A loop glutamate stood out at this site on 6-carboxy-5,6,7,8-tetrahydropterin synthase, offering a negative charge beside a hydrophobic patch and an accessible β-strand edge. The starting design, a 90-residue minibinder, met that surface with its own β-sheet.

Target sequence: MKICIDGWKSGLTFSSAHFLPDYSNCSRLHGHTYAVHVVIEGEVSSGILIDFRIVKEKIREIIGKIDHKVIISSEGMLEIKKGKEIEIRYKDRRYVIPEEDCVLLPIFSSSAENLATYILDEFLKLIDKKNIRKIEIGVDEGYGQGAWAKWEK

Starting binder: GTYRNKFAESEDGRLIKLRRYEDDDKPPATLFIFDGNRRVKITLPYKSDDDIIAAVRANIDEIRRQLPAYAGMSPEEIIALVRKFIKAIN

Predicted structure:
């Protein structure tokens, strides 16, 4: 059994700002509206594989902490001073942003690939996987482009 | 809590990063050792620079296992690299 949730159609979206050090135009502070797609495969238990409401609720819980924030990759190349403000340094660039406008994620960089992996890892903590064989999380940066992360039992 | 991280690149492009908290009730510091997008993350009590050396020494096998660029280095070579990092951040 396989279920699919389209993030754009289901409203599993968030808007955030970020930058990718050393990636040309992506190295400047800029924003996207992101969508989160979910594909789950496994065996039916008690008439369903998993409740769509539960899947959407858990994804909204994760992305709600990221939405309307500047995503800061805390486990990569950025030099960070965390206090009432977040000061970020990388090479010749410096940003100072109120702490409340940032979300620090334990990722190497805020690429679509790393965001998909992060959201997948957080989602795995929130669900019962007993009858689930495979989970895929897609993260789109606007329409037409994105990255996918996969977990298999 | 509040923290500041510092990092240094060795002569051969190896990256090491230290995150430590400035609060009175300081949680453990975190040392990151990178090999490209791979990293080993080591939690340590940070009272002095010797804590960094002790933490690396205790995790040599993990560093060599997880990071291909370190797999061929002796424990002594890895410690020497970390001593250079400590000098660079002081």
């Amino acid at each position: 059994m396989k279920i699919c949730i389209d993030g754009w159609k289901s409203g599993l979206t968030f808007s955030s700002a970020h930058f990718l050090p050393d990636y040309s135009n992506c190295s400047r502070l800029h924003g996207h509206t992101y969508a989160v797609h979910v594909v789950i495969e496994g065996e039916v238990s008690s008439g369903i594989l998993i409740d769509f409401r539960i899947v959407k609720e858990k994804i909204r819980e994760i992305i709600g902490k990221i939405d309307h924030k500047v995503i800061i990759s805390s486990e990569g190349m950025l030099e960070i001073k965390k206090g009432k403000e977040i000061e970020i340094r990388y090479k010749d660039r410096r940003y100072v942003i109120p702490e409340e406008d940032c979300v620090l994620l334990p990722i190497f960089s805020s690429s679509a690939e790393n965001l998909a992996t992060y959201i997948l890892d957080e989602f795995l903590k929130l669900i019962d996987k007993k009858n689930i064989r495979k989970i895929e999380i897609g993260v789109d940066e606007g329409y037409g482009q994105g990255a996918w992360a996969k977990w298999e039992k | 809590g509040t923290y500041r991280n510092k990092f240094a690149e060795s002569e051969d492009g190896r990256l090491i990063k230290l995150r430590r908290y400035e609060d009175d009730d300081k949680p453990p510091a975190t040392l990151f050792i990178f090999d490209g997008n791979r990293r080993v993350k080591i939690t340590l009590p940070y009272k002095s620079d010797d804590d960094i050396i002790a933490a690396v020494r205790a995790n040599i096998d993990e560093i060599r296992r997880q990071l291909p660029a370190y797999a061929g280095m002796s424990p002594e070579e890895i410690i020497a690299l970390v001593r250079k990092f400590i000098k660079a951040i002081n």

All structures and outcomes here were computed, so every statement about binding is a prediction, not a measurement. Each swap was made in the binder, on the best design so far, called the incumbent.

## Trial 1: Arg39→Tyr

Binder Arg39, on strand 4, lay against target Glu75, formed a salt bridge with it and hydrogen-bonded to the backbone of target Pro106. With tyrosine there, predicted affinity decreased sharply. No reliable bound arrangement emerged, but a neutral ring was probably a poor substitute for a cation beside that glutamate.

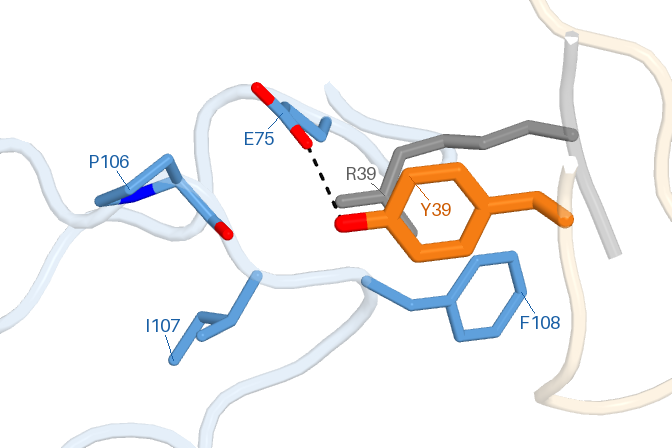
Arg39→Tyr, with the old side chain in gray, the new one in orange and target Glu75, Pro106, Ile107 and Phe108 in blue. Dashes in these pictures mark polar contacts in a single prediction; the text counts only contacts that most of the models share.

## Trial 2: Asn5→Gly and Arg39→Gly

Binder Asn5, on strand 1, paired backbone to backbone with target Ile80, while Arg39 held target Glu75 and Pro106. Replacing both with glycine was expected to reduce affinity greatly. The binder could not be placed with confidence. A lost salt bridge, floppier strands or both could have been responsible.

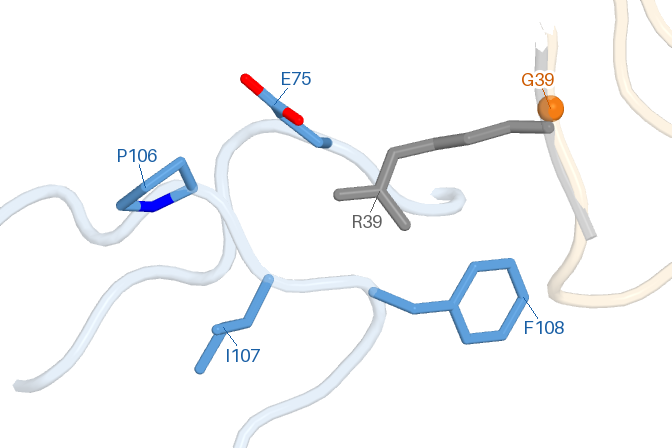
Arg39→Gly laid onto the earlier design's pose, near target Glu75, Pro106 and Phe108.

## Trial 3: Pro27→Gly and Tyr46→Arg

Both swaps fell in binder loops, where neither original residue kept a steady hold on the target. Predicted affinity fell steeply, and the docking became uncertain. The contacts did not explain this, though the binder's own fold may have suffered.

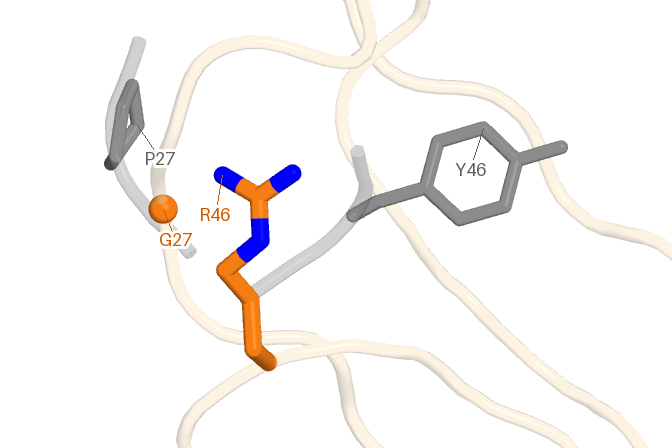
Pro27→Gly and Tyr46→Arg, with no target residue close enough to draw.

## Trial 4: Lys17→Ser and Phe32→Trp

From strand 2, binder Lys17 hydrogen-bonded to the backbone of target Ser74 and Gly76, while Phe32 on strand 3 leaned on target Glu75. The pair brought a large decrease in predicted affinity and left no dependable model of the complex. Serine was perhaps too short to reach the loop, or tryptophan too bulky beside it.

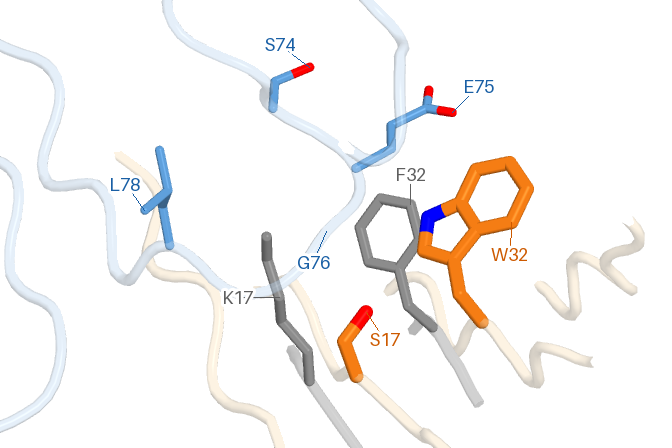
Lys17→Ser and Phe32→Trp beside target Ser74, Glu75, Gly76 and Leu78.

## Trial 5: Arg19→Gln

Binder Arg19, on strand 2, only grazed target Ser74 and Glu75. Glutamine was expected to reduce affinity, and its contacts could not be established. Positive charge near the glutamate may have helped even without close contact.

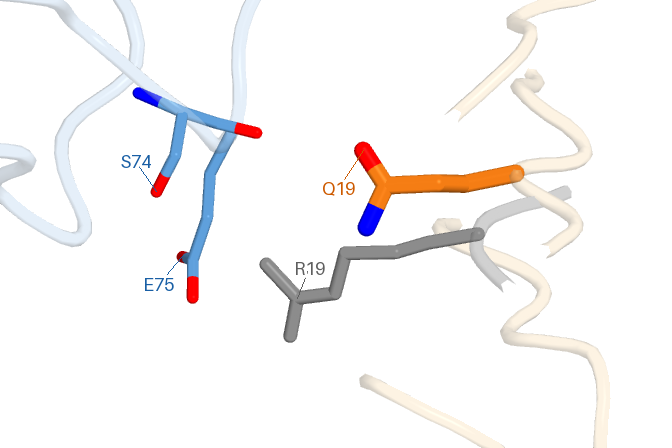
Arg19→Gln near target Ser74 and Glu75.

## Trial 6: Tyr3→Gln and Arg39→Trp

Binder Tyr3, on strand 1, rested against target Ile80, Lys82 and Leu104 and shared a backbone hydrogen bond with Lys82. Binder Arg39 bridged to target Glu75. Swapping both decreased predicted affinity heavily, with no trustworthy pose to inspect. This fitted the earlier losses at position 39, although the blame could not be divided between the swaps.

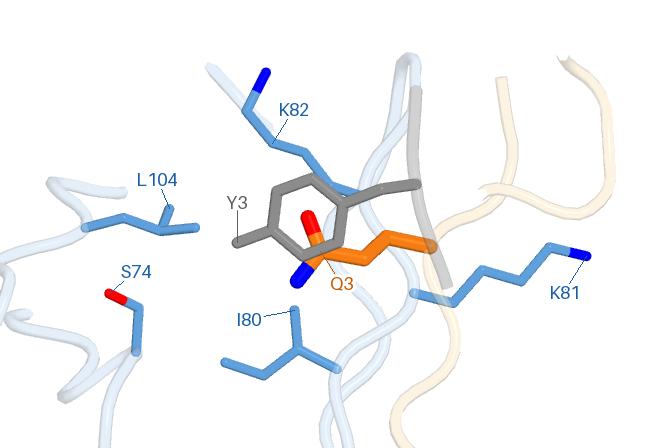
Tyr3→Gln laid onto the earlier design's pose, near target Ile80, Lys82 and Leu104.

## Trial 7: Tyr3→Ala

This swap cut away the binder ring that touched target Ile80, Lys82 and Leu104. Predicted affinity decreased, so the starting design remained the incumbent. The new placement was uncertain, but alanine can still make backbone hydrogen bonds, which suggested that the ring's packing helped in this background.

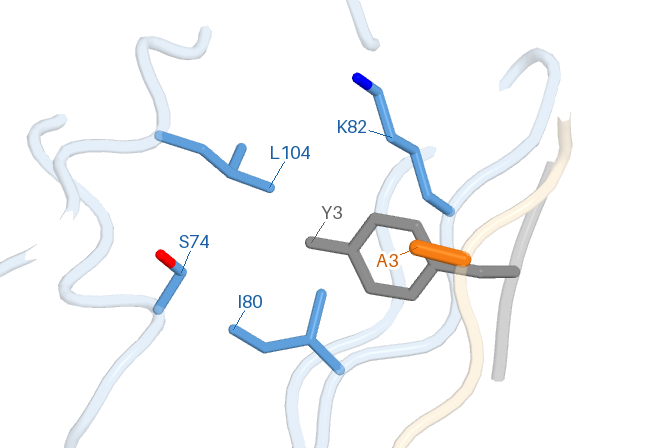
Tyr3→Ala beside target Ser74, Ile80, Lys82 and Leu104.

## Trial 8: Asn5→Ser

Binder Asn5 had engaged target Ile80 through its backbone alone. With serine, predicted affinity increased, and the variant became the incumbent.

Ser5 kept the pairing and added a hydrogen bond to the Ile80 backbone, its short hydroxyl side chain plausibly suiting the gap between the strands. Binder Lys6 now touched target Glu79, and binder Phe7 reached target Met77 and Tyr90. Meanwhile, binder Arg4 and Asn37 stopped packing against target Lys81 and Phe108, respectively.

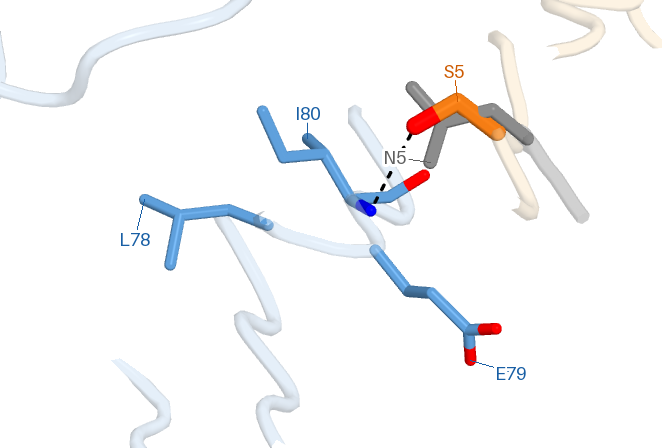
Asn5→Ser alongside target Leu78, Glu79 and Ile80.

## Trial 9: Tyr3→Leu

In the Ser5 incumbent, binder Tyr3 lay against target Ile80 and Lys82 and still paired with the Lys82 backbone. Leucine was expected to reduce affinity markedly. No convincing complex was obtained. As with alanine, losing the ring's packing was a plausible cause.

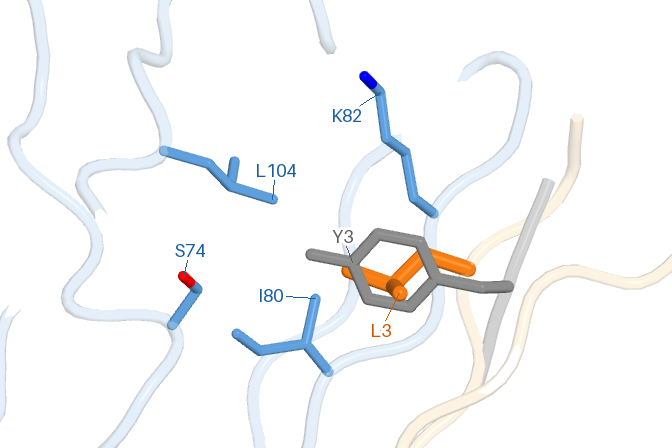
Tyr3→Leu near target Ile80, Lys82 and Leu104.

## Trial 10: Tyr3→Leu and Phe7→Leu

The same swap beside target Ile80 and Lys82 now came with another on strand 1, where binder Phe7 contacted target Met77, Glu79 and Tyr90. Predicted affinity increased greatly, and both leucines joined Ser5 in the incumbent.

Leu3 kept only the backbone pairing with Lys82. Leu7 gave up Tyr90, stayed against Met77 and Glu79, and hydrogen-bonded to Glu79 through its own backbone. Binder Thr2 and Arg4 settled against target Lys81, and binder Phe34 reached Met77. Contacts lapsed from binder Gly1, Lys6 and Leu15 to target Lys82, Glu79 and Phe108, respectively.

Only Phe7→Leu separated this variant from the previous one, so it made the difference when Leu3 was present, perhaps by letting the strand reseat. It was never tried with Tyr3.

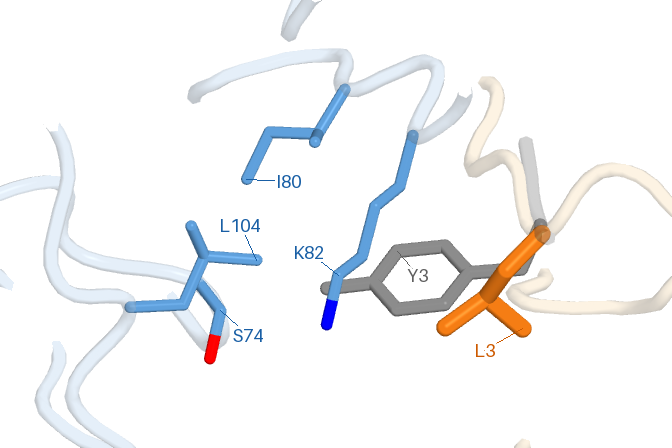
Tyr3→Leu in the double swap, with target Ser74, Ile80, Lys82 and Leu104.

## Trial 11: Arg39→Lys

Besides its packing and salt bridge with target Glu75, binder Arg39 now hydrogen-bonded to the backbones of Glu75 and target Pro106. Lysine caused a steep decrease in predicted affinity. Only the salt bridge survived, so charge alone seemed insufficient. Arginine's broad, flat guanidinium can serve several hydrogen-bond acceptors over a span that lysine's amine cannot cover.

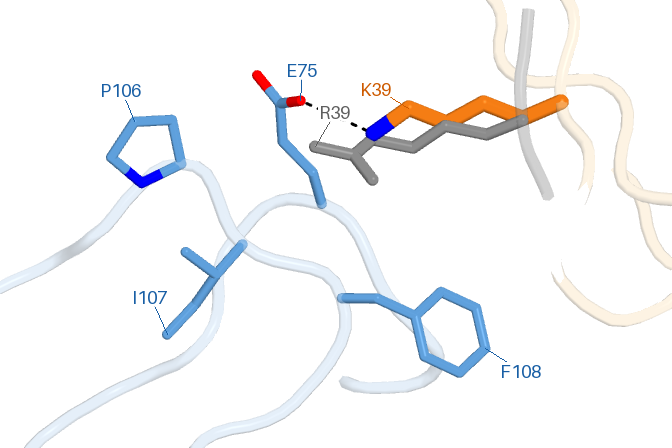
Arg39→Lys with target Glu75, Pro106, Ile107 and Phe108.

## Trial 12: Arg4→Pro

Binder Arg4, on strand 1, ran alongside target Lys81. Proline was expected to reduce affinity substantially. It still touched Lys81, but binder Leu3 lost its backbone pairing with target Lys82, and binder Thr2 left Lys81 to pair and pack with Lys82 instead. Proline's constrained backbone likely distorted the strand edge.

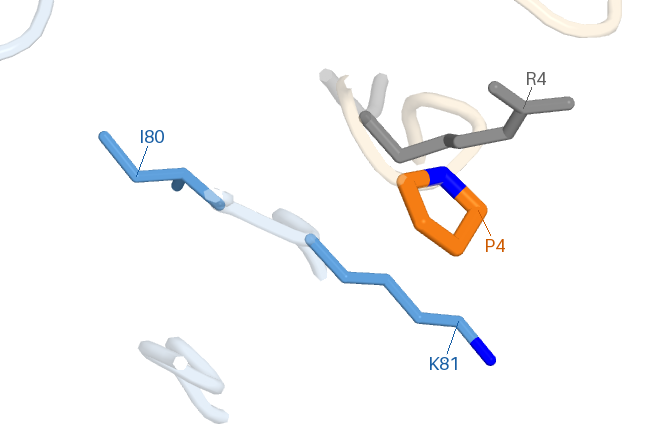
Arg4→Pro beside target Ile80 and Lys81.

## Trial 13: Pro28→Ile

Binder Pro28 sat in a loop with no lasting target contact. Predicted affinity was essentially unchanged, and the incumbent stayed. Isoleucine made no steady contact either, which probably explained the indifference. Elsewhere, the positive charges of binder Arg4 and target Lys81 drew close.

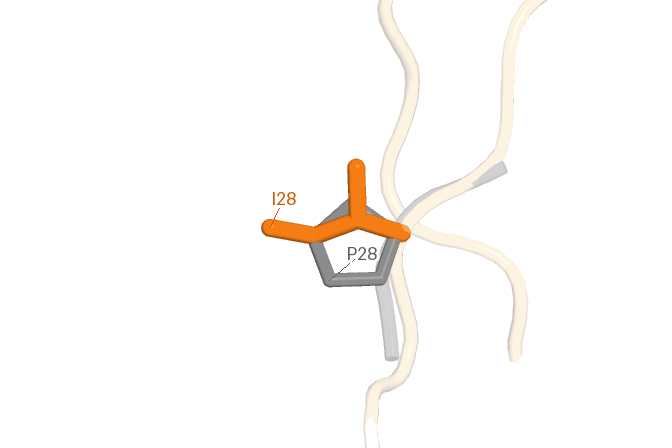
Pro28→Ile, with no target residue near enough to show.

## Trial 14: Phe34→Asp

Binder Phe34, on strand 3, covered target Glu75, Gly76, Met77 and Phe108. A large decrease in predicted affinity followed the swap. The binding mode was unresolved, but aspartate presumably removed hydrophobic cover while bringing a negative charge toward Glu75.

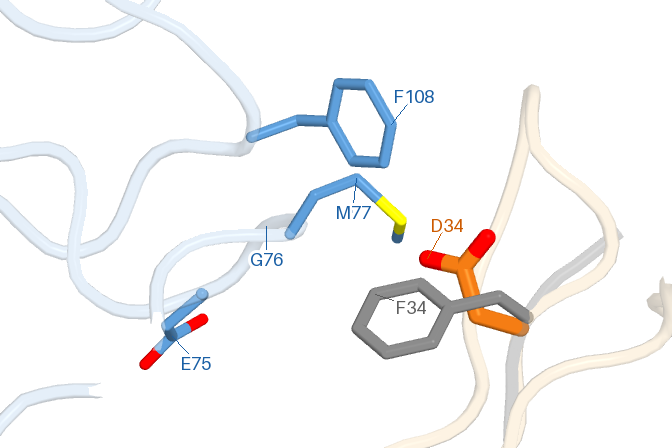
Phe34→Asp laid onto the earlier design's pose, with target Glu75, Gly76, Met77 and Phe108.

## Trial 15: Leu15→Val

Binder Leu15, on strand 2, touched target Met77. Valine was expected to enhance affinity and was carried into the incumbent. It kept the Met77 contact, and the only other change was binder Arg4's charge nearing target Lys81, so the contacts did not explain the gain. Valine's preference for β-strands may have steadied the sheet.

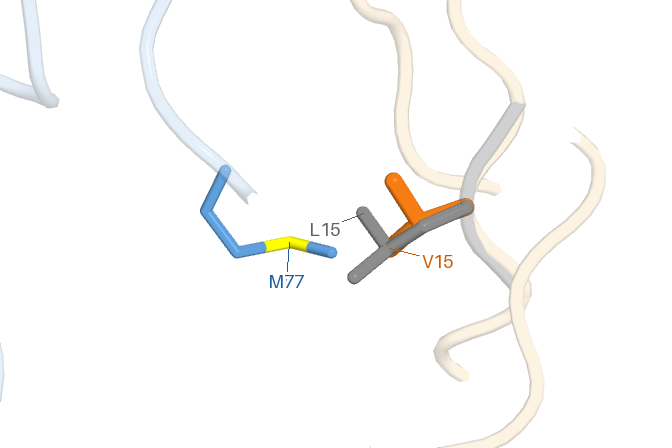
Leu15→Val next to target Met77.

## Trial 16: Phe34→Asp

This swap recurred on the Val15 incumbent, where binder Phe34 still lay over target Glu75, Gly76, Met77 and Phe108. Predicted affinity again dropped sharply, without a credible bound pose. An acid apparently suited this patch no better than before.

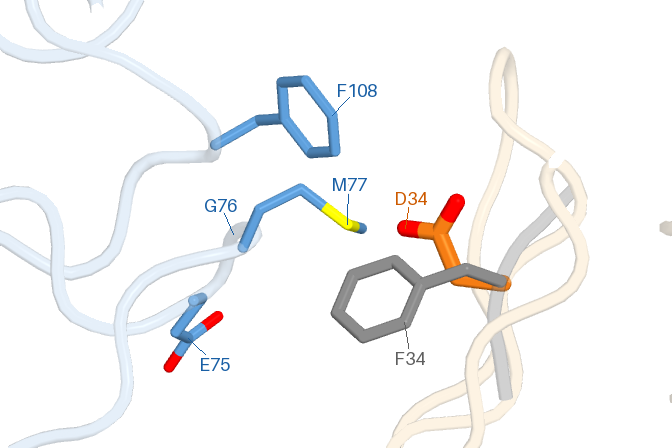
Phe34→Asp laid onto the Val15 design's pose, with target Glu75, Gly76, Met77 and Phe108.

## What the predictions favored

The best design carried Tyr3→Leu, Asn5→Ser, Phe7→Leu and Leu15→Val. Its interface was modelled with confidence, and its predicted affinity was far above that of the start.

Final binder: GTLRSKLAESEDGRVIKLRRYEDDDKPPATLFIFDGNRRVKITLPYKSDDDIIAAVRANIDEIRRQLPAYAGMSPEEIIALVRKFIKAIN

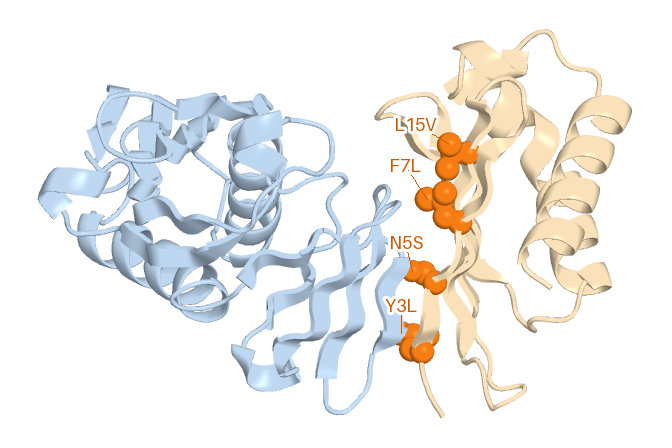
The whole final complex, with the target in pale blue, the binder in pale orange and side chains that differ from the start as orange spheres.

Along target Glu79 to Lys82, the predictions favored a paired binder strand with a small hydroxyl side chain at position 5 and leucines together at 3 and 7. Target Met77 and Phe108 called for hydrophobic cover, supplied by binder Phe34 and, over Met77, by Leu7 and the compact Val15. Around target Glu75, the preferred binder had arginine specifically at 39, with Lys41 adding a salt bridge, Phe32 packing alongside, Lys17 holding the loop backbone and Arg19 retained.

The predictions argued against proline in the pairing strand, an acid at position 34, Leu3 without Leu7, and stripping positive side chains from around the target's glutamate.